The target is a DnaD domain protein from Bacillaceae, and the binder is a nanobody. The chemical problem is a mixed surface. Greasy target residues (Phe33, Leu34, Val39, Trp65) lie beside charged ones (Glu3, Lys37, Lys42, Arg71), and a loop exposes backbone that can form hydrogen bonds. A binder must cover the grease without leaving charge or backbone poorly matched. Every structure and outcome here is a model's prediction, not a laboratory measurement.

Target sequence: MKEIVEFWDNNGFGFSNVNAKQRLLSWLDHSIFLQPKGVILKAMNIACANNKRKLSYVVGILKNWEMTPYRP

Starting binder, the first parent sequence: QVQLQESGGGLVQAGDSLRLSCAASGRTSDDYAMGWFRQAPGKEREFVAGISWSGGRTHYADFVKGRFTISRDNVKNTVYLQMNSLKPEDTAVYYCAADLFFRFGGRLSDDAYWGQGTQVTVSS

Computed backbone of the complex, before any changes:
């Protein structure tokens, strides 16, 4: 949990945007992934690499990964 | 890159216990969840158990019914499968896998890492 908030705050996503951070952290509780923290951090790293440091971009990545077919 | 090496398989009798190990080598920037799958001859590979990087989240296939326990030791970079009360139907090649995108239910991405497998044979 604090790793996600720390990354958000330290990488230009908006320190004061408490609502966006809370929405991102709530995804942890409903994730289809066994370790959702790692998945969120990867999505935020991609957002940084593309200079798109906002919740909507991160959520778009997460939704795309959730919709991608995976093997049993 | 991650390489996975399973060990601990063998021939045992029904009712016996066996402990499988999966040693991970290589390092990556991503924290991987890890798990065990098995494949009996003529059957599709099936999920057995999964564990998060931290070890705080575990998930088991329904057929396990408390007989198997997954655990990990991050100092040794090793994941274990303790198998108790073994049955002949547990006979299979057991594979270790690692994936950031490891889903509940045992679905993995195309980029998952797999070990070579270790044979477990349970005689009646």
């Amino acid at each position: 949990m604090k790793e996600i908030v720390e990354f958000w705050d330290n990488n230009g996503f908006g320190f004061s945007n408490v609502n966006a951070k809370q929405r991102l952290l709530s995804w942890l509780d409903h994730s289809i992934f066994l370790q959702p923290k790692g998945v969120i951090l990867k999505a935020m790293n991609i957002a940084c690499a593309n200079n798109k440091r906002k919740l909507s971009y991160v959520v778009g990545i997460l939704k795309n990964w959730e919709m991608t077919p995976y093997r049993p | 890159q991650v390489q996975l090496q399973e060990s601990g398989g063998g021939l045992v009798q029904a009712g016996d216990s066996l402990r499988l190990s999966c040693a991970a080598s290589g390092r990556t920037s991503d924290d991987y969840a890890m798990g065990w799958f098995r494949q009996a001859p003529g059957k599709e590979r099936e999920f057995v158990a999964g564990i998060s990087w931290s070890g705080g989240r575990t998930h088991y296939a329904d057929f396990v019914k408390g007989r198997f326990t997954i655990s990990r030791d991050n100092v040794k970079n090793t994941v274990y499968l303790q198998m108790n009360s073994l049955k002949p139907e547990d006979t299979a090649v057991y594979y270790c896998a690692a994936d950031l995108f490891f889903r509940f239910g045992g679905r993995l991405s195309d980029d998952a890492y797999w070990g070579q497998g270790t044979q477990v044979t349970v005689s009646s």

## Trial 1: positions 57, 103 and 108

Problem: R57Q/R103K/L108F changes one CDR2 and two CDR3 residues. Arg57 packs against the target's Leu34 and Pro36. Arg103 lies on the target's Ile32, Phe33 and Tyr70, and its side chain hydrogen-bonds to the backbone of Trp65, Glu66 and Thr68. Leu108 pairs backbone to backbone with the target's Arg71. How does the trio compare with the parent sequence?

Solution: It scores far below, and the parent sequence stays. The model finds no pose it trusts, so there are no new contacts to read. One plausible factor is that Lys keeps Arg's charge but has fewer hydrogen-bonding groups.

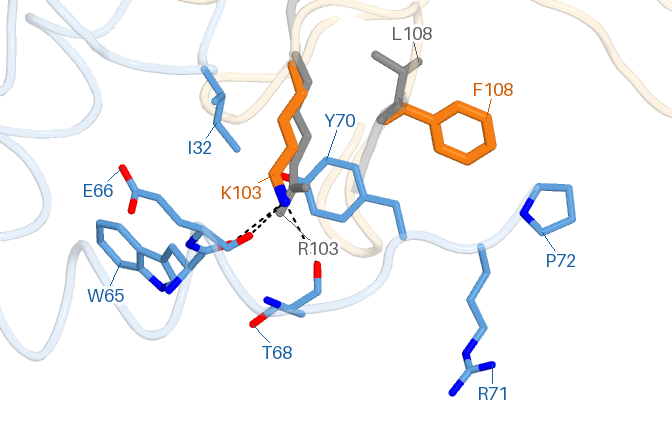
R103K and L108F near the target's Ile32, Trp65, Glu66, Thr68, Tyr70, Arg71 and Pro72, with old side chains gray, new ones orange and target residues blue. Throughout, dashed lines are the polar contacts of just the one model drawn; only those that persist from model to model count as bonds in the text.

## Trial 2: positions 57 and 101

Problem: R57F/F101Y puts an aromatic ring in CDR2 and adds a hydroxyl in CDR3. Arg57 rests on the target's Leu34 and Pro36, while Phe101 packs among its Phe33, Val39, Lys42, Trp65 and Tyr70. Does the pair help?

Solution: The pair scores far below the parent sequence, which is kept. Again the predicted placement is too uncertain to interpret. Tyr's polar hydroxyl may sit poorly in a mostly greasy pocket, but R57F could equally be responsible.

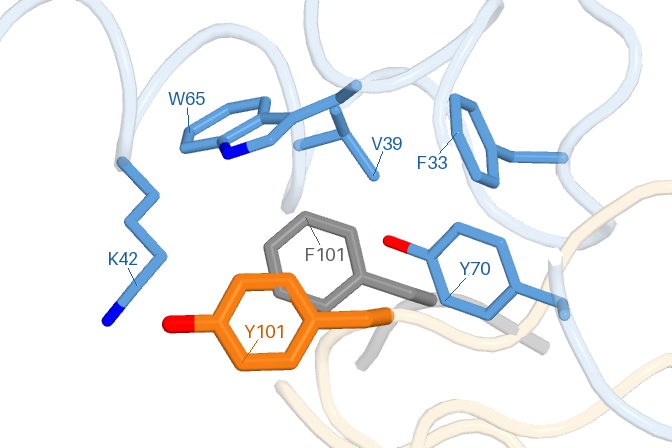
F101Y, laid onto the earlier design's pose, beside the target's Phe33, Val39, Lys42, Trp65 and Tyr70.

## Trial 3: positions 33, 52 and 102

Problem: A33I/S52T/F102L touches all three CDRs. Ala33 in CDR1 packs on the target's Leu34 and Gln35, and Ser52 in CDR2 only grazes the same two. Phe102 in CDR3 covers Leu34 and pairs with it through backbone hydrogen bonding. What happens when all three side chains change?

Solution: Far below the parent sequence is where this one scores, so nothing is carried forward. No reliable pose emerges. Ile is much bulkier than Ala and may crowd the surface, though the trial cannot separate the three mutations.

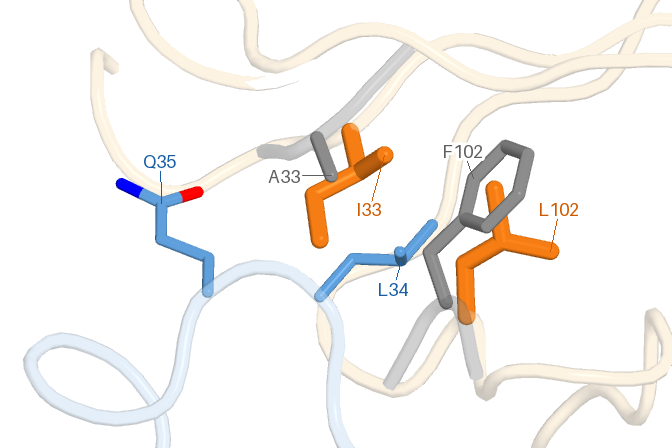
A33I and F102L near the target's Leu34 and Gln35.

## Trial 4: positions 32, 57 and 104

Problem: Y32F/R57Y/F104L combines changes in CDR1, CDR2 and CDR3. Tyr32 lightly touches the target's Gln35, and Arg57 packs on its Leu34 and Pro36. Phe104 covers the target's Phe33 and Leu34 and pairs with Ile32 backbone to backbone. Is the new set an improvement?

Solution: It scores below the parent sequence, which remains in place. The model commits to no clear binding arrangement, so the contacts offer no explanation.

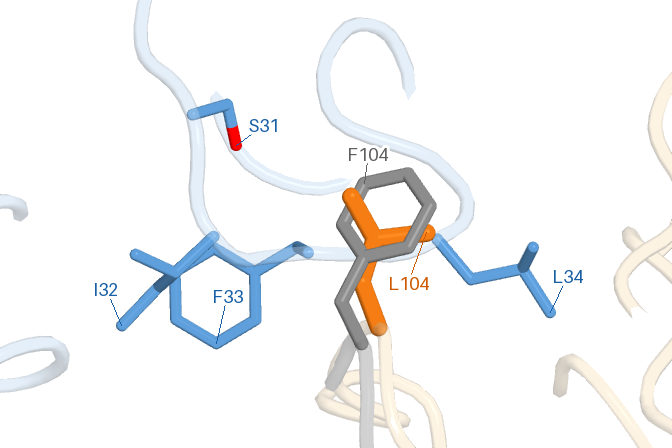
F104L near the target's Ser31, Ile32, Phe33 and Leu34.

## Trial 5: positions 51, 52 and 110

Problem: I51Q/S52N/D110P makes two CDR2 residues more amide-like and removes a charge from CDR3. Ile51 grazes the target's Leu34, Ser52 grazes Leu34 and Gln35, and Asp110 forms a salt bridge with Arg71. Is that salt bridge worth keeping?

Solution: This version scores above the parent sequence and becomes the new one. Gln51 still only grazes Leu34, but Asn52 now packs on Gln35, and Pro110 packs on the target's Tyr70 in place of the salt bridge. Arg57 gains a side-chain hydrogen bond to the backbone of Phe33 while losing its packing on Leu34. Asn's longer, polar side chain may suit Gln35, but the credit belongs to the trio.

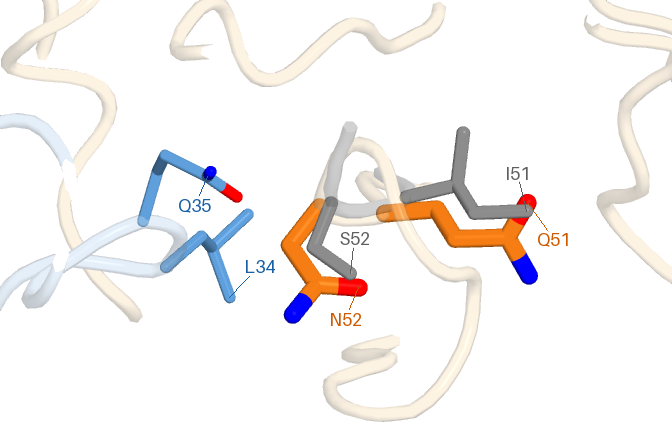
S52N and I51Q near the target's Leu34 and Gln35.

## Trial 6: positions 52, 104 and 108

Problem: N52G/F104E/L108Y strips one side chain, charges another and enlarges a third. Asn52 packs on the target's Gln35. Phe104 packs on Ile32, Phe33 and Leu34, with backbone pairing to Ile32, and Leu108 lightly touches Tyr70 and Arg71. Where does this leave the design?

Solution: The trio scores below the parent sequence and is dropped. Gly52 only grazes Leu34 and Gln35. Glu104 keeps the backbone pairing but loses its packing, while Tyr108 gains the target's Pro72. A likely cost is a negative charge placed among greasy residues.

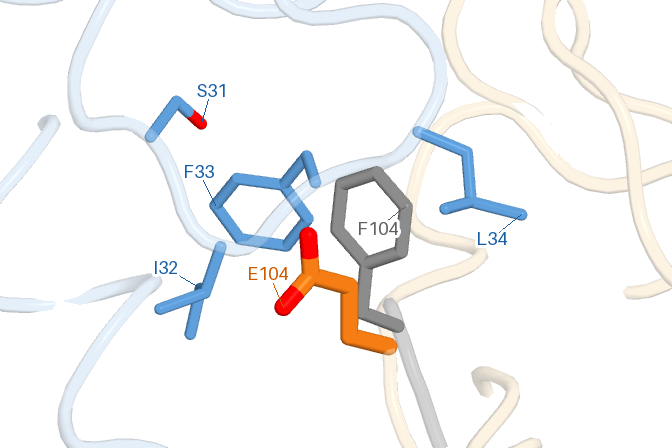
F104E near the target's Ser31, Ile32, Phe33 and Leu34.

## Trial 7: positions 104, 108 and 109

Problem: F104E/L108M/S109N stays within CDR3. Phe104 covers the target's Ile32, Phe33 and Leu34, Leu108 makes slight contact with Tyr70 and Arg71, and Ser109 packs on Tyr70. Does Glu104 fare differently with these partners?

Solution: The result scores far below the parent sequence, which stands. This time no dependable pose is predicted. The charge at 104 is again a reasonable suspect, though its partners may contribute.

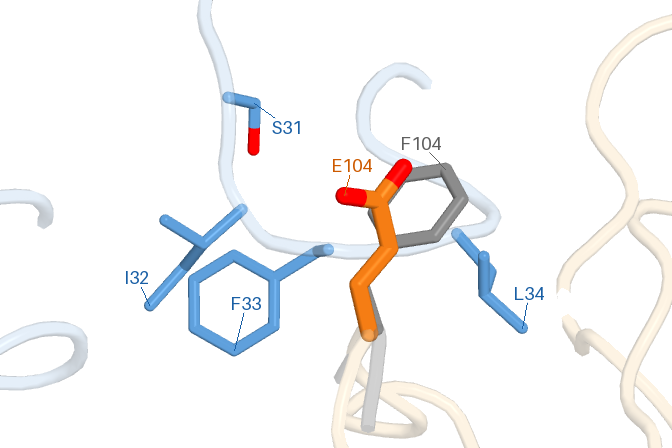
F104E, here accompanied by L108M and S109N, near the target's Ser31, Ile32, Phe33 and Leu34.

## Trial 8: positions 52, 108 and 109

Problem: N52S/L108G/S109V returns position 52 to Ser and alters two CDR3 neighbors. Asn52 packs on the target's Gln35, Leu108 skims Tyr70 and Arg71, and Ser109 packs on Tyr70. Can the interface absorb these changes?

Solution: The model places this variant far below the parent sequence, which is retained, and gives no pose worth trusting. Ser is shorter than Asn and lacks its amide, which may weaken the approach to Gln35, but the mutations cannot be told apart.

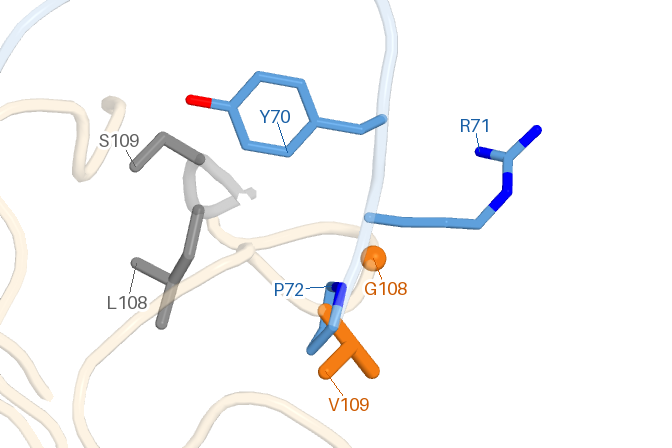
L108G and S109V, laid onto the earlier design's pose, near the target's Tyr70, Arg71 and Pro72.

## Trial 9: position 100

Problem: L100I is a single mutation in CDR3. Leu100 packs on the target's Gly38, Val39 and Lys42. Leu and Ile are equally greasy and have the same number of atoms, so can the swap matter?

Solution: It scores above the parent sequence and replaces it. Ile100 keeps Gly38 and Val39 but loses its packing on Lys42. Elsewhere, binder Asp31 gains a salt bridge with the target's Lys37 and Arg57 packs on Leu34, while Trp53 loses a backbone hydrogen bond to Gln35. Since only the branching differs, side-chain shape is the probable reason.

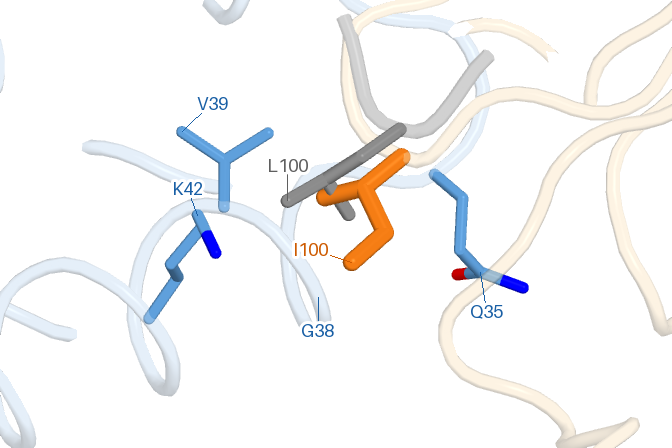
L100I near the target's Gln35, Gly38, Val39 and Lys42.

## Trial 10: positions 31 and 101

Problem: D31N/F101L removes a charge from CDR1 and a ring from CDR3. Asp31 forms a salt bridge with the target's Lys37 and packs on Gly38. Phe101 packs on Phe33, Val39, Lys42 and Trp65. Are these losses affordable?

Solution: The double mutant scores above the parent sequence and takes its place. Asn31 hydrogen-bonds to Lys37 and still packs on Gly38, and Leu101 keeps all four of Phe101's partners. Binder Phe37 now packs on the target's Pro72, Asn52 on Leu34 and Ile100 on Lys42. Leu is still greasy, which may be why it suits the pocket; the two mutations' shares are unknown.

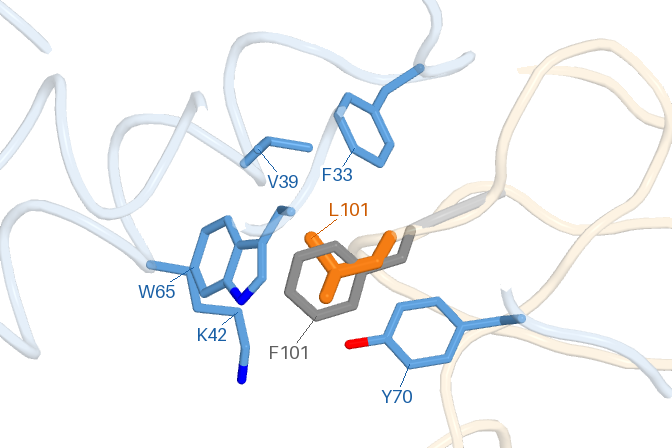
F101L near the target's Phe33, Val39, Lys42, Trp65 and Tyr70.

## Trial 11: position 100

Problem: I100W tests a large aromatic side chain in CDR3. Ile100 packs on the target's Gly38, Val39 and Lys42. Does more greasy surface give more predicted binding?

Solution: I100W scores far below the parent sequence, so Ile100 stays. Trp100 reaches the target's Trp65 and keeps Val39 and Lys42, but leaves Gly38. Contacts from Asn31 to Lys37, Phe37 to Pro72 and Asn52 to Leu34 also vanish. Trp is probably too big to fit without disturbing its surroundings.

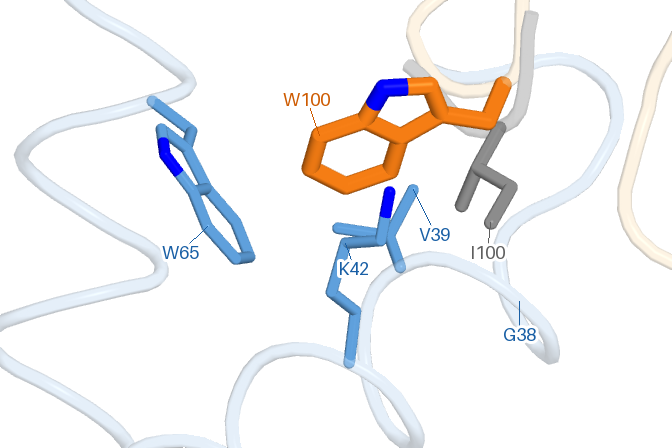
I100W near the target's Gly38, Val39, Lys42 and Trp65.

## Trial 12: position 103

Problem: R103L isolates one CDR3 residue. Arg103 packs on the target's Ile32, Phe33 and Tyr70, and its side chain hydrogen-bonds to the backbone of Trp65 and Thr68. Is the packing enough alone?

Solution: The mutant scores below the parent sequence and is not adopted. Leu103 keeps all three packing partners but cannot make the hydrogen bonds, the likeliest cost. Binder Asp30 also loses its salt bridge with Lys37 and its backbone hydrogen bond to Gln35, despite new contacts from Asn31, Ala33 and Arg45.

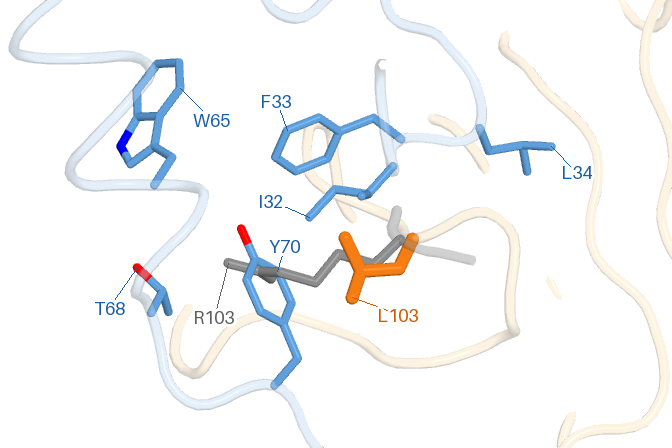
R103L near the target's Ile32, Phe33, Leu34, Trp65, Thr68 and Tyr70.

## Trial 13: positions 51, 100 and 104

Problem: Q51I/I100P/F104L alters CDR2 once and CDR3 twice. Gln51 grazes the target's Leu34, and Ile100 packs on Gly38, Val39 and Lys42. Phe104 covers Ile32, Phe33 and Leu34 and pairs with Ile32's backbone. What does the combination do?

Solution: It scores far below the parent sequence, which is kept. Ile51 still grazes Leu34. Pro100 gains a backbone hydrogen bond to Gln35 but packs only on Lys42, and Leu104 keeps its pairing but loses Phe33. The lost greasy contact with Val39 may hurt, though no single mutation can be blamed.

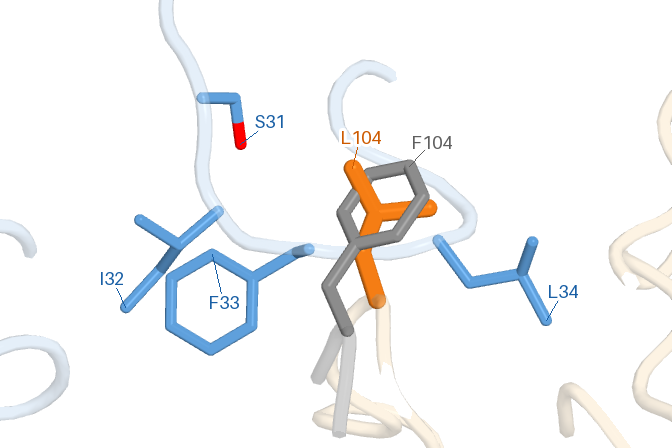
F104L near the target's Ser31, Ile32, Phe33 and Leu34, in the variant that also carries Q51I and I100P.

## Trial 14: positions 102 and 110

Problem: F102T/P110Y works at two CDR3 sites. Phe102 packs on the target's Leu34 and pairs with its backbone, while Pro110 packs on Tyr70. Will a small polar residue and a new ring serve as well?

Solution: They score far below the parent sequence, and neither is carried forward. The predicted complex is too unsure to describe. Thr offers Leu34 much less greasy surface than Phe, one possible reason, but P110Y is not isolated.

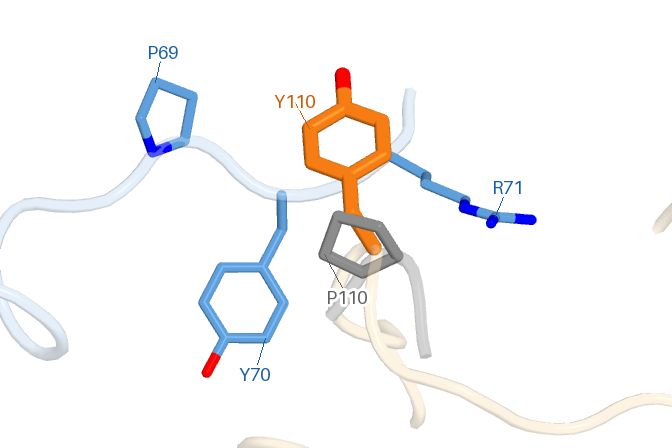
P110Y near the target's Pro69, Tyr70 and Arg71.

## Trial 15: positions 32, 100 and 108

Problem: Y32L/I100V/L108F mixes one CDR1 and two CDR3 changes. Tyr32 brushes the target's Gln35, Ile100 packs on Gly38, Val39 and Lys42, and Leu108 skims Tyr70 and Arg71. Is slightly smaller Val as good at 100?

Solution: The set scores below the parent sequence, which holds. Val100 keeps every partner, Phe108 only grazes Tyr70, and Leu32 has no steady contact. Arg103 even gains a hydrogen bond to Glu66's backbone, and Asp111 a salt bridge with Lys42. The contacts do not explain the drop.

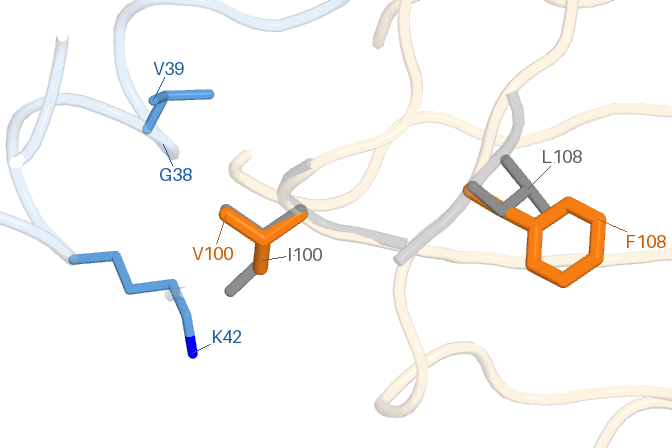
I100V and L108F near the target's Gly38, Val39 and Lys42.

## Trial 16: positions 103 and 104

Problem: R103L/F104I pairs two greasy CDR3 residues. Arg103 packs on the target's Ile32, Phe33 and Tyr70 and hydrogen-bonds to the backbone of Trp65 and Thr68. Phe104 covers Ile32, Phe33 and Leu34. Does Ile104 change the outcome for Leu103?

Solution: The pair scores level with the parent sequence, which is therefore kept. Leu103 holds its packing without the hydrogen bonds, and Ile104 keeps its backbone pairing and its packing on Ile32 and Phe33, but not Leu34. Asp30 again loses its contacts with Lys37 and Gln35. Ile's greasy side chain may partly offset the loss of Arg103, but that remains a guess.

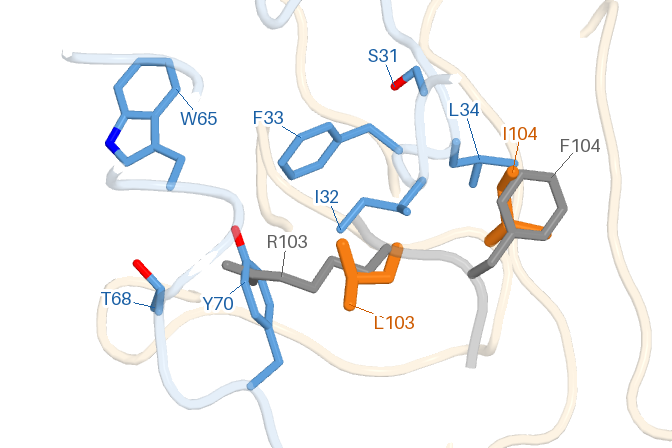
R103L and F104I near the target's Ser31, Ile32, Phe33, Leu34, Trp65, Thr68 and Tyr70.

## What this target wants from a binder

The best design overall is the parent sequence set in trial 10, carrying D31N, I51Q, S52N, L100I, F101L and D110P. It scores far above the starting binder.

Final binder: QVQLQESGGGLVQAGDSLRLSCAASGRTSDNYAMGWFRQAPGKEREFVAGQNWSGGRTHYADFVKGRFTISRDNVKNTVYLQMNSLKPEDTAVYYCAADILFRFGGRLSPDAYWGQGTQVTVSS

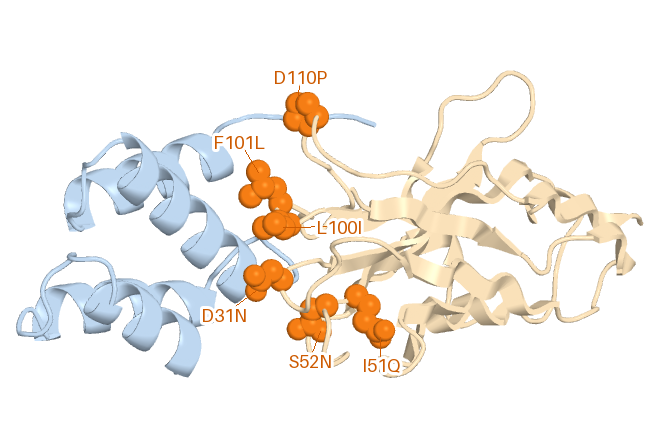
The whole final complex, with the target pale blue, the binder pale orange and the side chains that differ from the start shown as orange spheres.

The predictions favor a greasy CDR3 core. Position 100 wants a mid-sized, branched side chain: Ile scores above Leu, and Trp far below. Position 101 accepts Leu, while Tyr appears only in a failing pair. Phe is the safest choice at 102, since Leu and Thr both arrive in sets that score far below. Position 104 should stay greasy and uncharged; both sets with Glu lose ground, as do both with Leu, while Ile holds level beside R103L.

Arg103 is worth keeping for its hydrogen bonds to the target's backbone, as R103L alone scores below. Arg57 also looks valuable, though its replacements were never tested alone. Around the rim, Asn31, Asn52 and Pro110 belong to successful combinations, so their separate worth is unproven. The predictions advise against oversized residues at 100, charge at 104 and, more tentatively, changes at 108 and 109, where every set tried falls short.